# Reading a minibinder's interface with an oyster C-type lectin domain

A phenylalanine on one of the target's helices sits amid side chains from both helices of the starting binder. The target is a C-type lectin domain-containing protein from oysters (Ostreidae), possibly a single domain of it, and the binder is a 71-residue miniprotein.

Target sequence: MTSGYRYCQRYEILHQNPRVRTWEDAYNECRRKGMSLLKVDNMAEDAFLRTFVDRENPGYNSDGWFIGGIYSNGRWTWSDGSPMIYQNFPGGNGFTSMAQEVTNYAFIMKRGYEWGYVSSLGTQRMGYICESTRC

Starting binder: SKSPDTITINRELFLKKAKEFMKGKKKIIEAHKKGEITKEEMEKKIEELFDKIYDKMEKENKELQEEEKKQ

This is the structural model for those sequences.
Amino acid sequence: MTSGYRYCQRYEILHQNPRVRTWEDAYNECRRKGMSLLKVDNMAEDAFLRTFVDRENPGYNSDGWFIGGIYSNGRWTWSDGSPMIYQNFPGGNGFTSMAQEVTNYAFIMKRGYEWGYVSSLGTQRMGYICESTRC
Amino acid sequence: SKSPDTITINRELFLKKAKEFMKGKKKIIEAHKKGEITKEEMEKKIEELFDKIYDKMEKENKELQEEEKKQ
Repeated sequence: MTSGYRYCQRYEILHQNPRVRTWEDAYNECRRKGMSLLKVDNMAEDAFLRTFVDRENPGYNSDGWFIGGIYSNGRWTWSDGSPMIYQNFPGGNGFTSMAQEVTNYAFIMKRGYEWGYVSSLGTQRMGYICESTRC
Repeated sequence: SKSPDTITINRELFLKKAKEFMKGKKKIIEAHKKGEITKEEMEKKIEELFDKIYDKMEKENKELQEEEKKQ
């Protein structure tokens, strides 16, 4: 049996927050609000959300928005531990051997049609997208 | 007043509209690949499609929110 979606589930799209300089900061901020960083399950969701965020955020210099994707131990997973079935990285699976030694995190790029990724060793001025299945 | 940092949308409605958008977007891209429209025309048509679907989604979302208040 499939579960239905809840009426008041929401996306929360944030441009920048001075307290959020890393993916971990974004993850913790979503969790503090009782939410999670976004999982993107399919191409339709990806394309519509991307156009929406690009249009509604004409503002500041930002490379994009953190989402819940984590690369470690040779694979991409979502922050809830589930496998990342749908991906939209450049070049297909979107990974090089250089990133295997350091955790990487996914983000929706402000420009283009694909996701980017950044290493856990840097800081970035990114927005982020939280989602929730509850009111 | 500016748009808020947080946007709340019924998820089922959002996913339904996302599906509509992708379906229409694929047709427009196909027309460009076939040489029926230019790249500029394609980009304009995609933007127009999004605007139409977004406007419908926003209205339907407000209606759902108003029905919730009556309960």

That phenylalanine is target F48. The binder's helices also reach target F52 and R55, while its short strand lies beside the target strand running from R10 to L14. All structures and effects on binding here are computed, and none was measured. Each candidate is built from the current lead, initially the starting binder, and compared with it.

## Candidate 1

Q: Binder R11, on the first helix, touches target Q9 and forms salt bridges with D41 and E131. Binder Y54, on the second, rests against target F52. What follows from R11→L/Y54→P?

A: The modelled interface deteriorates, and the starting binder stays. No reliable placement emerges. Leucine cannot form salt bridges and proline tends to disrupt helices, so either change could be responsible.

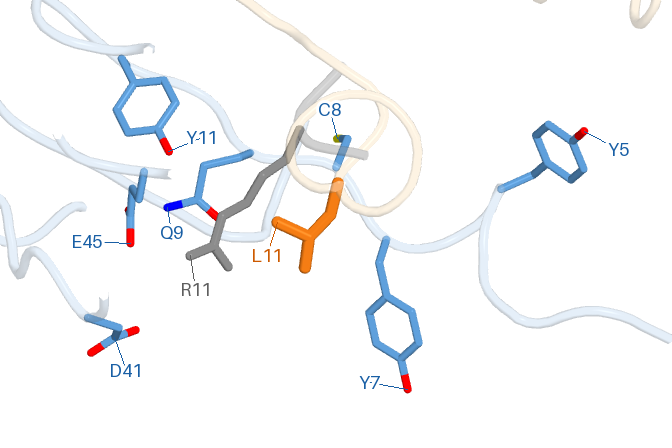
R11→L near target Q9, Y11 and D41, with the old side chain gray, the new one orange and target residues blue. Each close-up shows one of several predicted models, with close polar atoms joined by dashes; only those that persist from model to model count as bonds in the text.

## Candidate 2

Q: Binder R11 pairs its positive charge with target D41 and E131. How does R11→K fare?

A: The change is computed to be favorable and gives a new lead. K11 keeps the bridge to target E131, lies against Q9, R10 and Y11, and forms a backbone hydrogen bond with Q9. Binder I7 and I9 gain backbone bonds to target I13 and Y11, respectively. Lysine's slimmer tip may let the strands pair while preserving a useful charge.

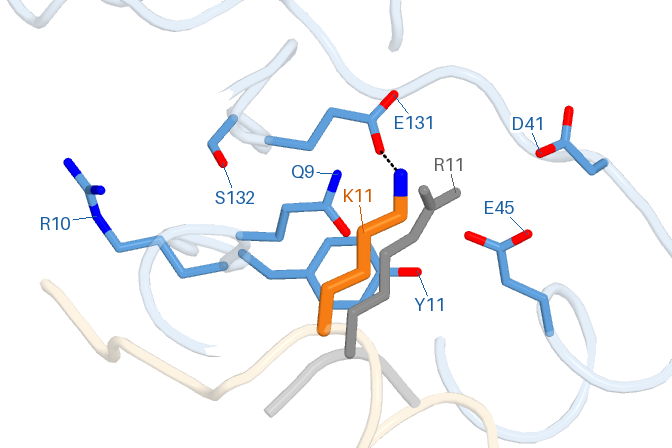
R11→K with target Q9, R10, Y11, D41 and E131.

## Candidate 3

Q: On the binder's strand, T6 touches target E12 and L14. The binder's own E12, on the first helix, forms a salt bridge with target R6. What does T6→I/E12→Q do?

A: The modelled interface holds about level, so the lead is unchanged. I6 touches the same neighbors as threonine, while Q12 has no lasting contact. The bridge may be dispensable, or the changes may offset each other.

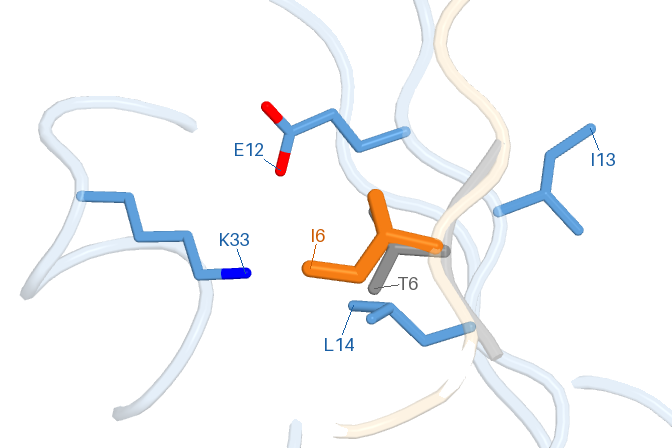
T6→I beside target E12, I13 and L14.

## Candidate 4

Q: Binder A18, on the first helix, sets its methyl group against target F48. What is the effect of A18→I?

A: It is computed to be unfavorable and is dropped. I18 reaches target A44 and E45 as well as F48, but binder F14, L15 and M22 lose contact with target F52, E45 and M43, respectively. The branched side chain probably wedges the helix out of its close fit.

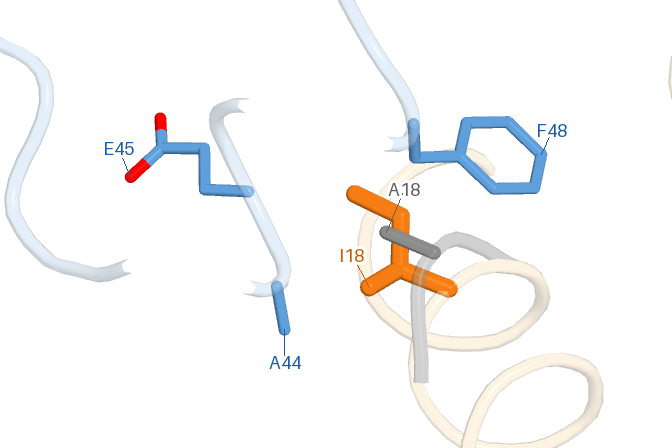
A18→I with target A44, E45 and F48.

## Candidate 5

Q: Binder K11 bonds to the backbone of target Q9 and bridges to E131. Binder M57, on the second helix, contacts target F48 and F52. What happens with K11→Y/M57→F?

A: The modelled interface deteriorates sharply, and neither change is kept. The binder has no dependable docked position. Lost charge at 11 or crowding by either rigid ring could explain this.

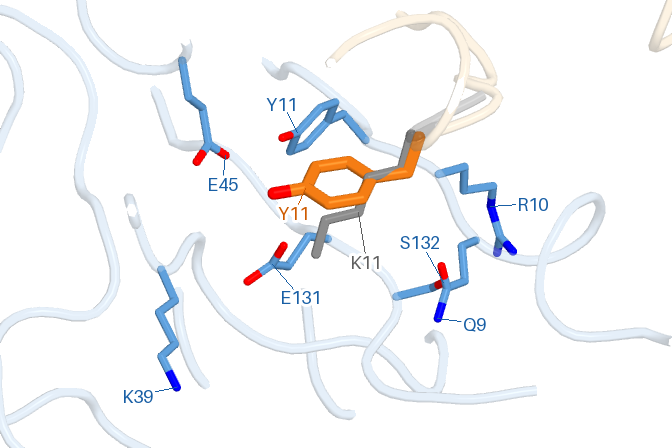
K11→Y overlaid on the lead's pose, near target Q9, Y11 and E131.

## Candidate 6

Q: Binder I7 pairs with the backbone of target I13 and touches F52 and E56. Binder K17, on the first helix, leans on target F48. Binder Y54 contacts target F52 and R55 and hydrogen-bonds to E56. How does I7→R/K17→I/Y54→E compare?

A: The combination is computed to be strongly unfavorable, and the lead stands. Its placement is uncertain. Swapping an aromatic ring for a negative charge near target E56 is a plausible cause, though the changes cannot be separated.

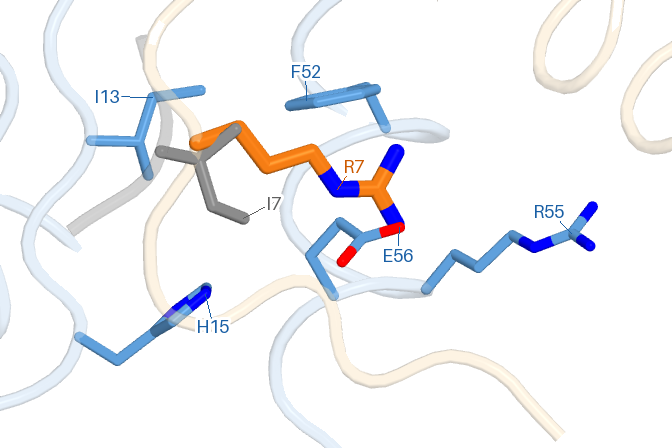
I7→R overlaid on the lead's pose, near target I13, F52 and E56.

## Candidate 7

Q: Binder E12 bridges to target R6, and binder F21, on the first helix, touches target F48. Binder F50, on the second, spans target F48, T51, F52 and R55. What comes of E12→Q/F21→L/F50→W?

A: The modelled interface deteriorates, so the set is discarded. Q12 grazes target Q9, L21 still meets target F48, and W50 retains only target F48 and T51. Contacts gained elsewhere do not compensate. Tryptophan may fit this helical surface poorly, but the smaller leucine could also contribute.

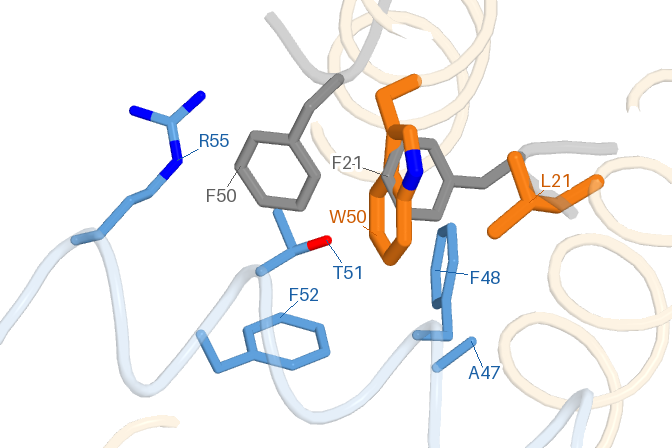
F50→W and F21→L with target F48, T51, F52 and R55.

## Candidate 8

Q: Binder D5, in the loop before the strand, only brushes target I13, L14, H15 and Q16. Does D5→L matter?

A: The change is computed to be unfavorable, and aspartate stays. The candidate cannot be placed with confidence, and the faint original contacts do not explain why.

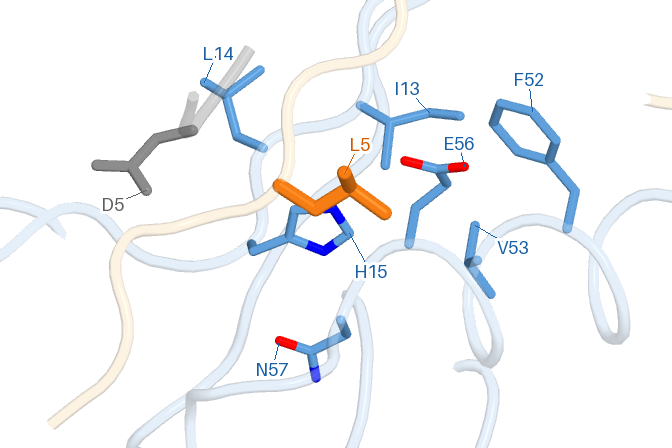
D5→L overlaid on the lead's pose, near target I13, L14 and H15.

## Candidate 9

Q: Binder F50 covers target F48, T51, F52 and R55, while its neighbor D51 forms a salt bridge with target R55. What does F50→V/D51→H bring?

A: The modelled interface deteriorates, leaving the current lead in place. V50 reaches only target T51, and H51 touches target R55 without a salt bridge. Binder D55 takes up that charge pairing, which suggests the lost aromatic coverage matters, although neither change is tested alone.

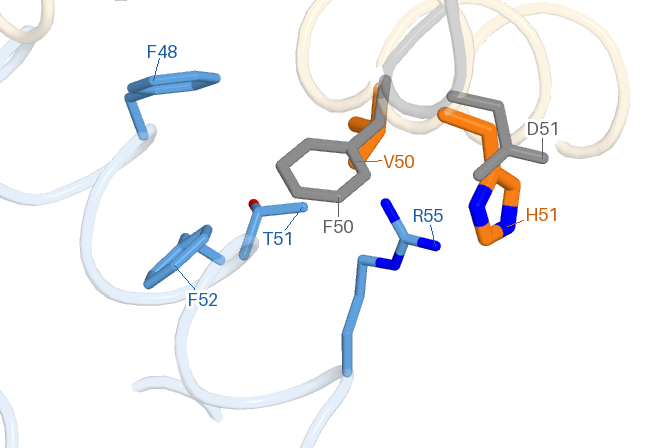
F50→V/D51→H with target F48, T51, F52 and R55.

## Candidate 10

Q: Binder I7 touches target F52 and E56 and pairs with the I13 backbone. Binder M57 lies against target F48 and F52. How does I7→E/M57→L turn out?

A: The modelled interface improves, and both changes carry forward. E7 keeps the backbone pairing and hydrogen-bonds to target H15, although it leaves F52 and sits near the like charge of E56. L57 retains methionine's partners. Binder D5 gains a hydrogen bond to target Q16, while binder T6 loses target E12. The gain could come from the new polar bonds or from the less flexible leucine against the rings.

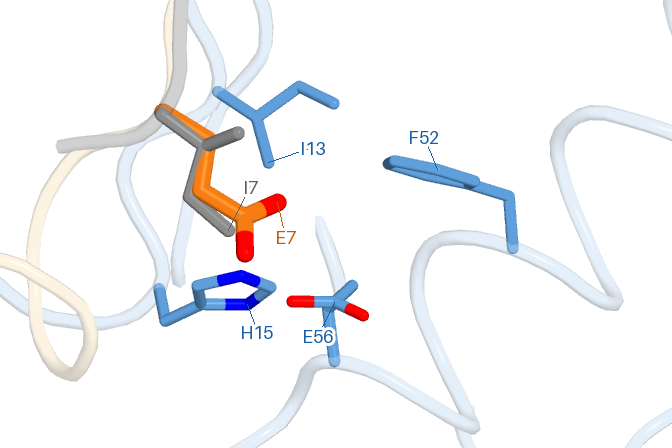
I7→E with target I13, H15, F52 and E56.

## Candidate 11

Q: Binder K2, in the opening loop, has no persistent target contact, and binder F21 meets target F48. What results from K2→N/F21→Y?

A: The pair is computed to be roughly neutral and is not adopted. N2 remains unengaged, Y21 still meets target F48, and binder D5 loses its bond to target Q16. Either ring seems able to serve at position 21.

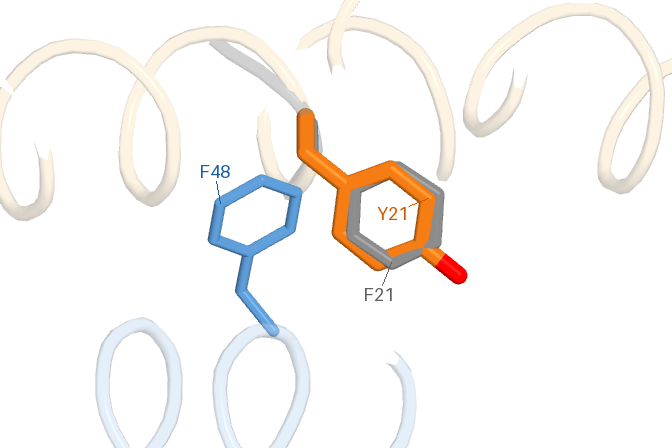
F21→Y beside target F48.

## Candidate 12

Q: On the binder's first helix, L13 rests on target Y5 and K16 skims it. Binder F14 nestles among target Y11, F48, L49 and F52. What about L13→K/F14→W/K16→Y?

A: These changes are computed to be highly unfavorable and are left behind. No trustworthy arrangement of the complex emerges. Tryptophan may be too large for the hollow that F14 fills, though the other changes could share the blame.

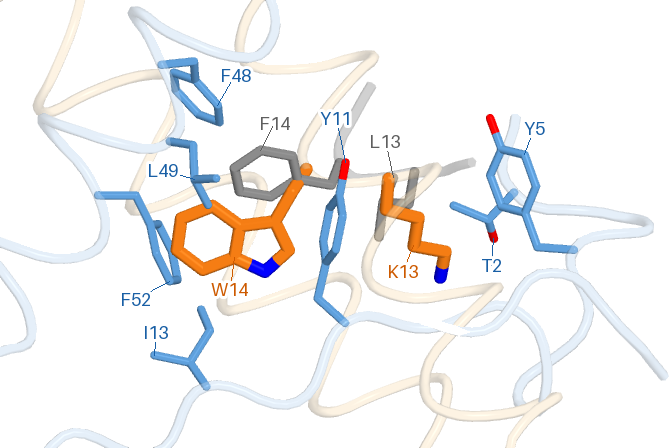
F14→W and L13→K overlaid on the lead's pose, near target Y5, Y11, F48, L49 and F52.

## Candidate 13

Q: Binder E7 bonds to target H15 and the I13 backbone, close to acidic E56. Binder E58, on the second helix, has no stable target partner. What is the effect of E7→I/F21→Y/E58→M?

A: The modelled interface improves, making this the current lead. I7 keeps the backbone bond and regains target F52, M58 also reaches that ring, and Y21 stays on target F48. Binder T6 recovers target E12, while binder D5 releases target Q16. More nonpolar cover for F52 and less negative charge near target E56 may both help, but no single change can be credited.

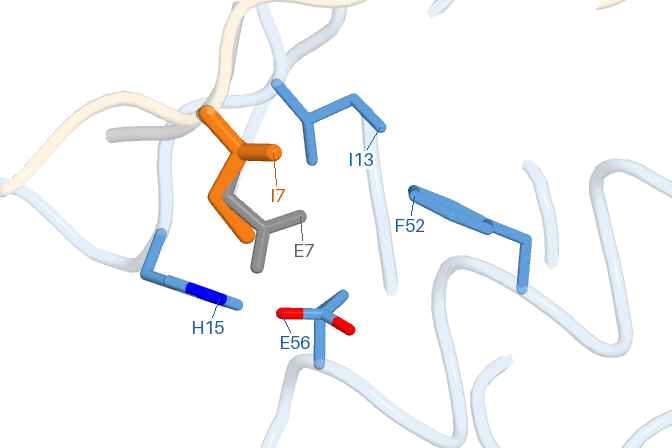
E7→I with target I13, H15, F52 and E56.

## Candidate 14

Q: On the strand, binder I9 pairs with the backbone of target Y11 and touches F52. On the first helix, binder L15 contacts target E45. How does I9→Y/L15→K fare?

A: It is computed to be strongly unfavorable, so the lead holds. Both positions keep their partners, K15 adds a salt bridge to target D41, and binder K11 gains a bond to the target S132 backbone. These contacts do not explain the result.

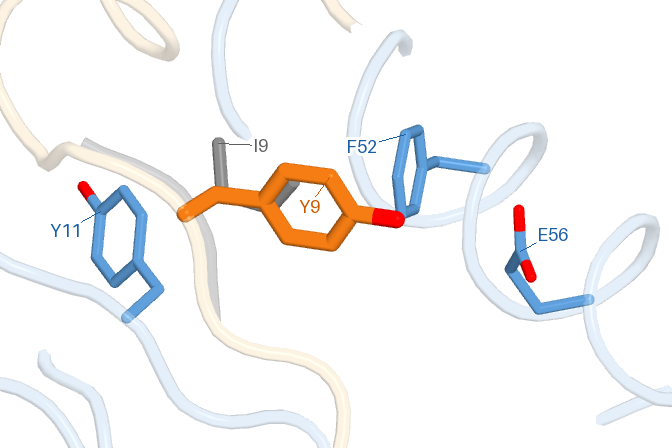
I9→Y with target Y11, F52 and E56.

## Candidate 15

Q: Binder M22, on the first helix, lies against target M43 and A44. What does M22→A do?

A: The change is computed to be favorable and joins the lead. A22 makes only glancing contact with target A44. Methionine's contacts may not have repaid the cost of ordering a flexible side chain, and alanine suits a helix well.

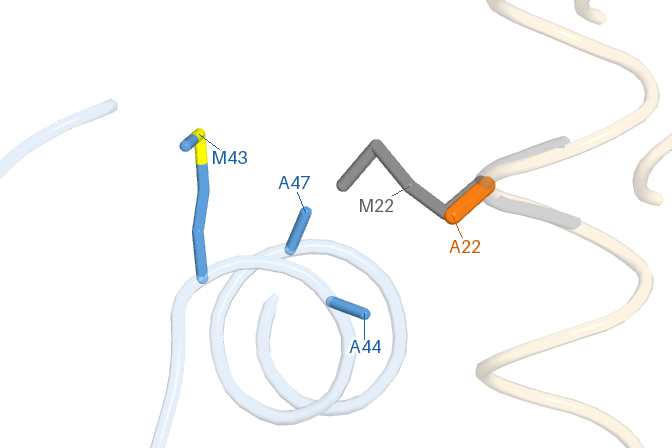
M22→A beside target M43, A44 and A47.

## Candidate 16

Q: Binder I9 bonds to the target Y11 backbone and touches F52, while binder L57 contacts target F48 and F52. What follows from I9→P/L57→V?

A: The modelled interface deteriorates greatly, and both changes are set aside. The binder's position becomes uncertain. Proline lacks the backbone hydrogen used in strand pairing, and valine is shorter and less suited to helices than leucine, so both may hurt.

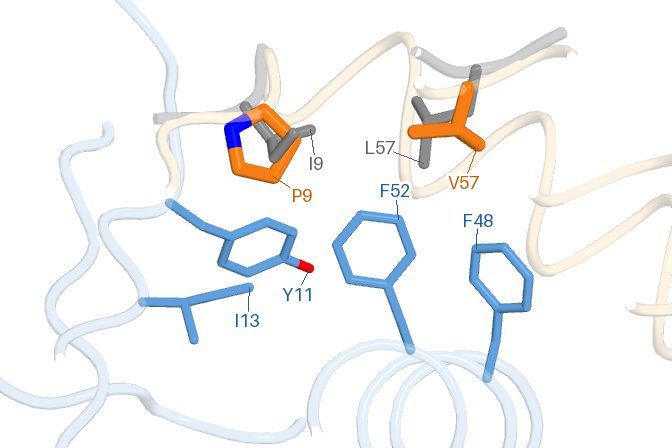
I9→P/L57→V with target Y11, I13, F48 and F52.

## Candidate 17

Q: Along the binder's strand, T6 touches target E12 and L14, I7 pairs with target I13 and touches E56, and N10 hydrogen-bonds to the target R6 backbone. What happens with T6→I/I7→E/N10→Q?

A: The set is computed to be very unfavorable and is not retained. No convincing docked arrangement is found. T6→I and I7→E appeared earlier in neutral and favorable combinations, respectively, so suspicion falls on the longer glutamine disturbing the bond at position 10. The lead has changed since then, however, and the changes may interact.

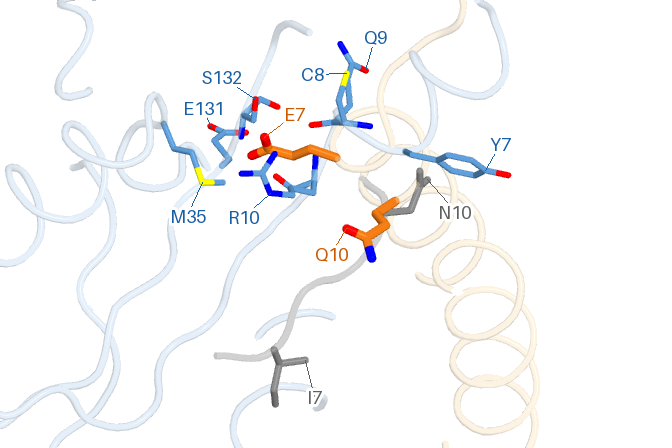
I7→E and N10→Q overlaid on the lead's pose, with target Y7, C8, Q9 and R10.

## What this target wants from a binder

Candidate 15 is the best overall, carrying R11→K/F21→Y/M22→A/M57→L/E58→M relative to the start. Its interface is confidently modelled and computed to be far more favorable than the starting one.

Final binder: SKSPDTITINKELFLKKAKEYAKGKKKIIEAHKKGEITKEEMEKKIEELFDKIYDKLMKENKELQEEEKKQ

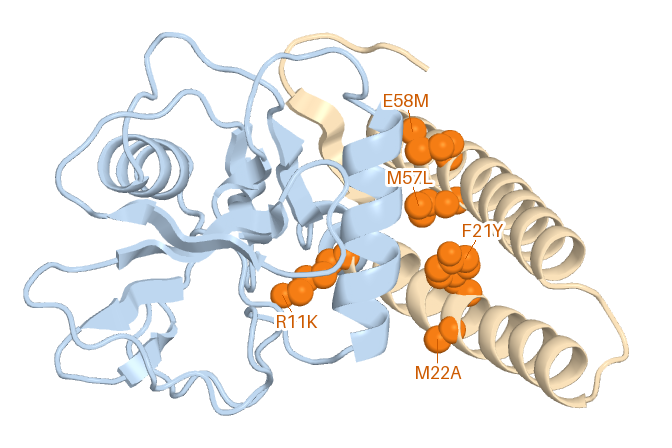
The final complex, with the target pale blue, the binder pale orange and side chains that differ from the start as orange spheres.

The predictions favor closely fitted nonpolar cover over target F48 and F52. Binder F14, Y21, F50 and Y54 supply aromatic rings, and I9, I53, L57 and M58 fill in around them. Small alanines are preferred at binder positions 18 and 22, even though larger residues touch more of the target.

They also favor backbone pairing of binder I7 and I9 with target I13 and Y11, followed by a lysine at binder position 11 that reaches target E131. At the edge of the nonpolar patch, binder D51 complements target R55, and binder Y54 hydrogen-bonds to target E56.

Single changes argue against isoleucine at binder position 18 and leucine at 5. With less certainty, because the changes came in groups, the predictions discourage proline in the strand or second helix, bulkier rings at 9, 14, 50 or 57, and loss of the charge at 11 or the rings at 50 and 54.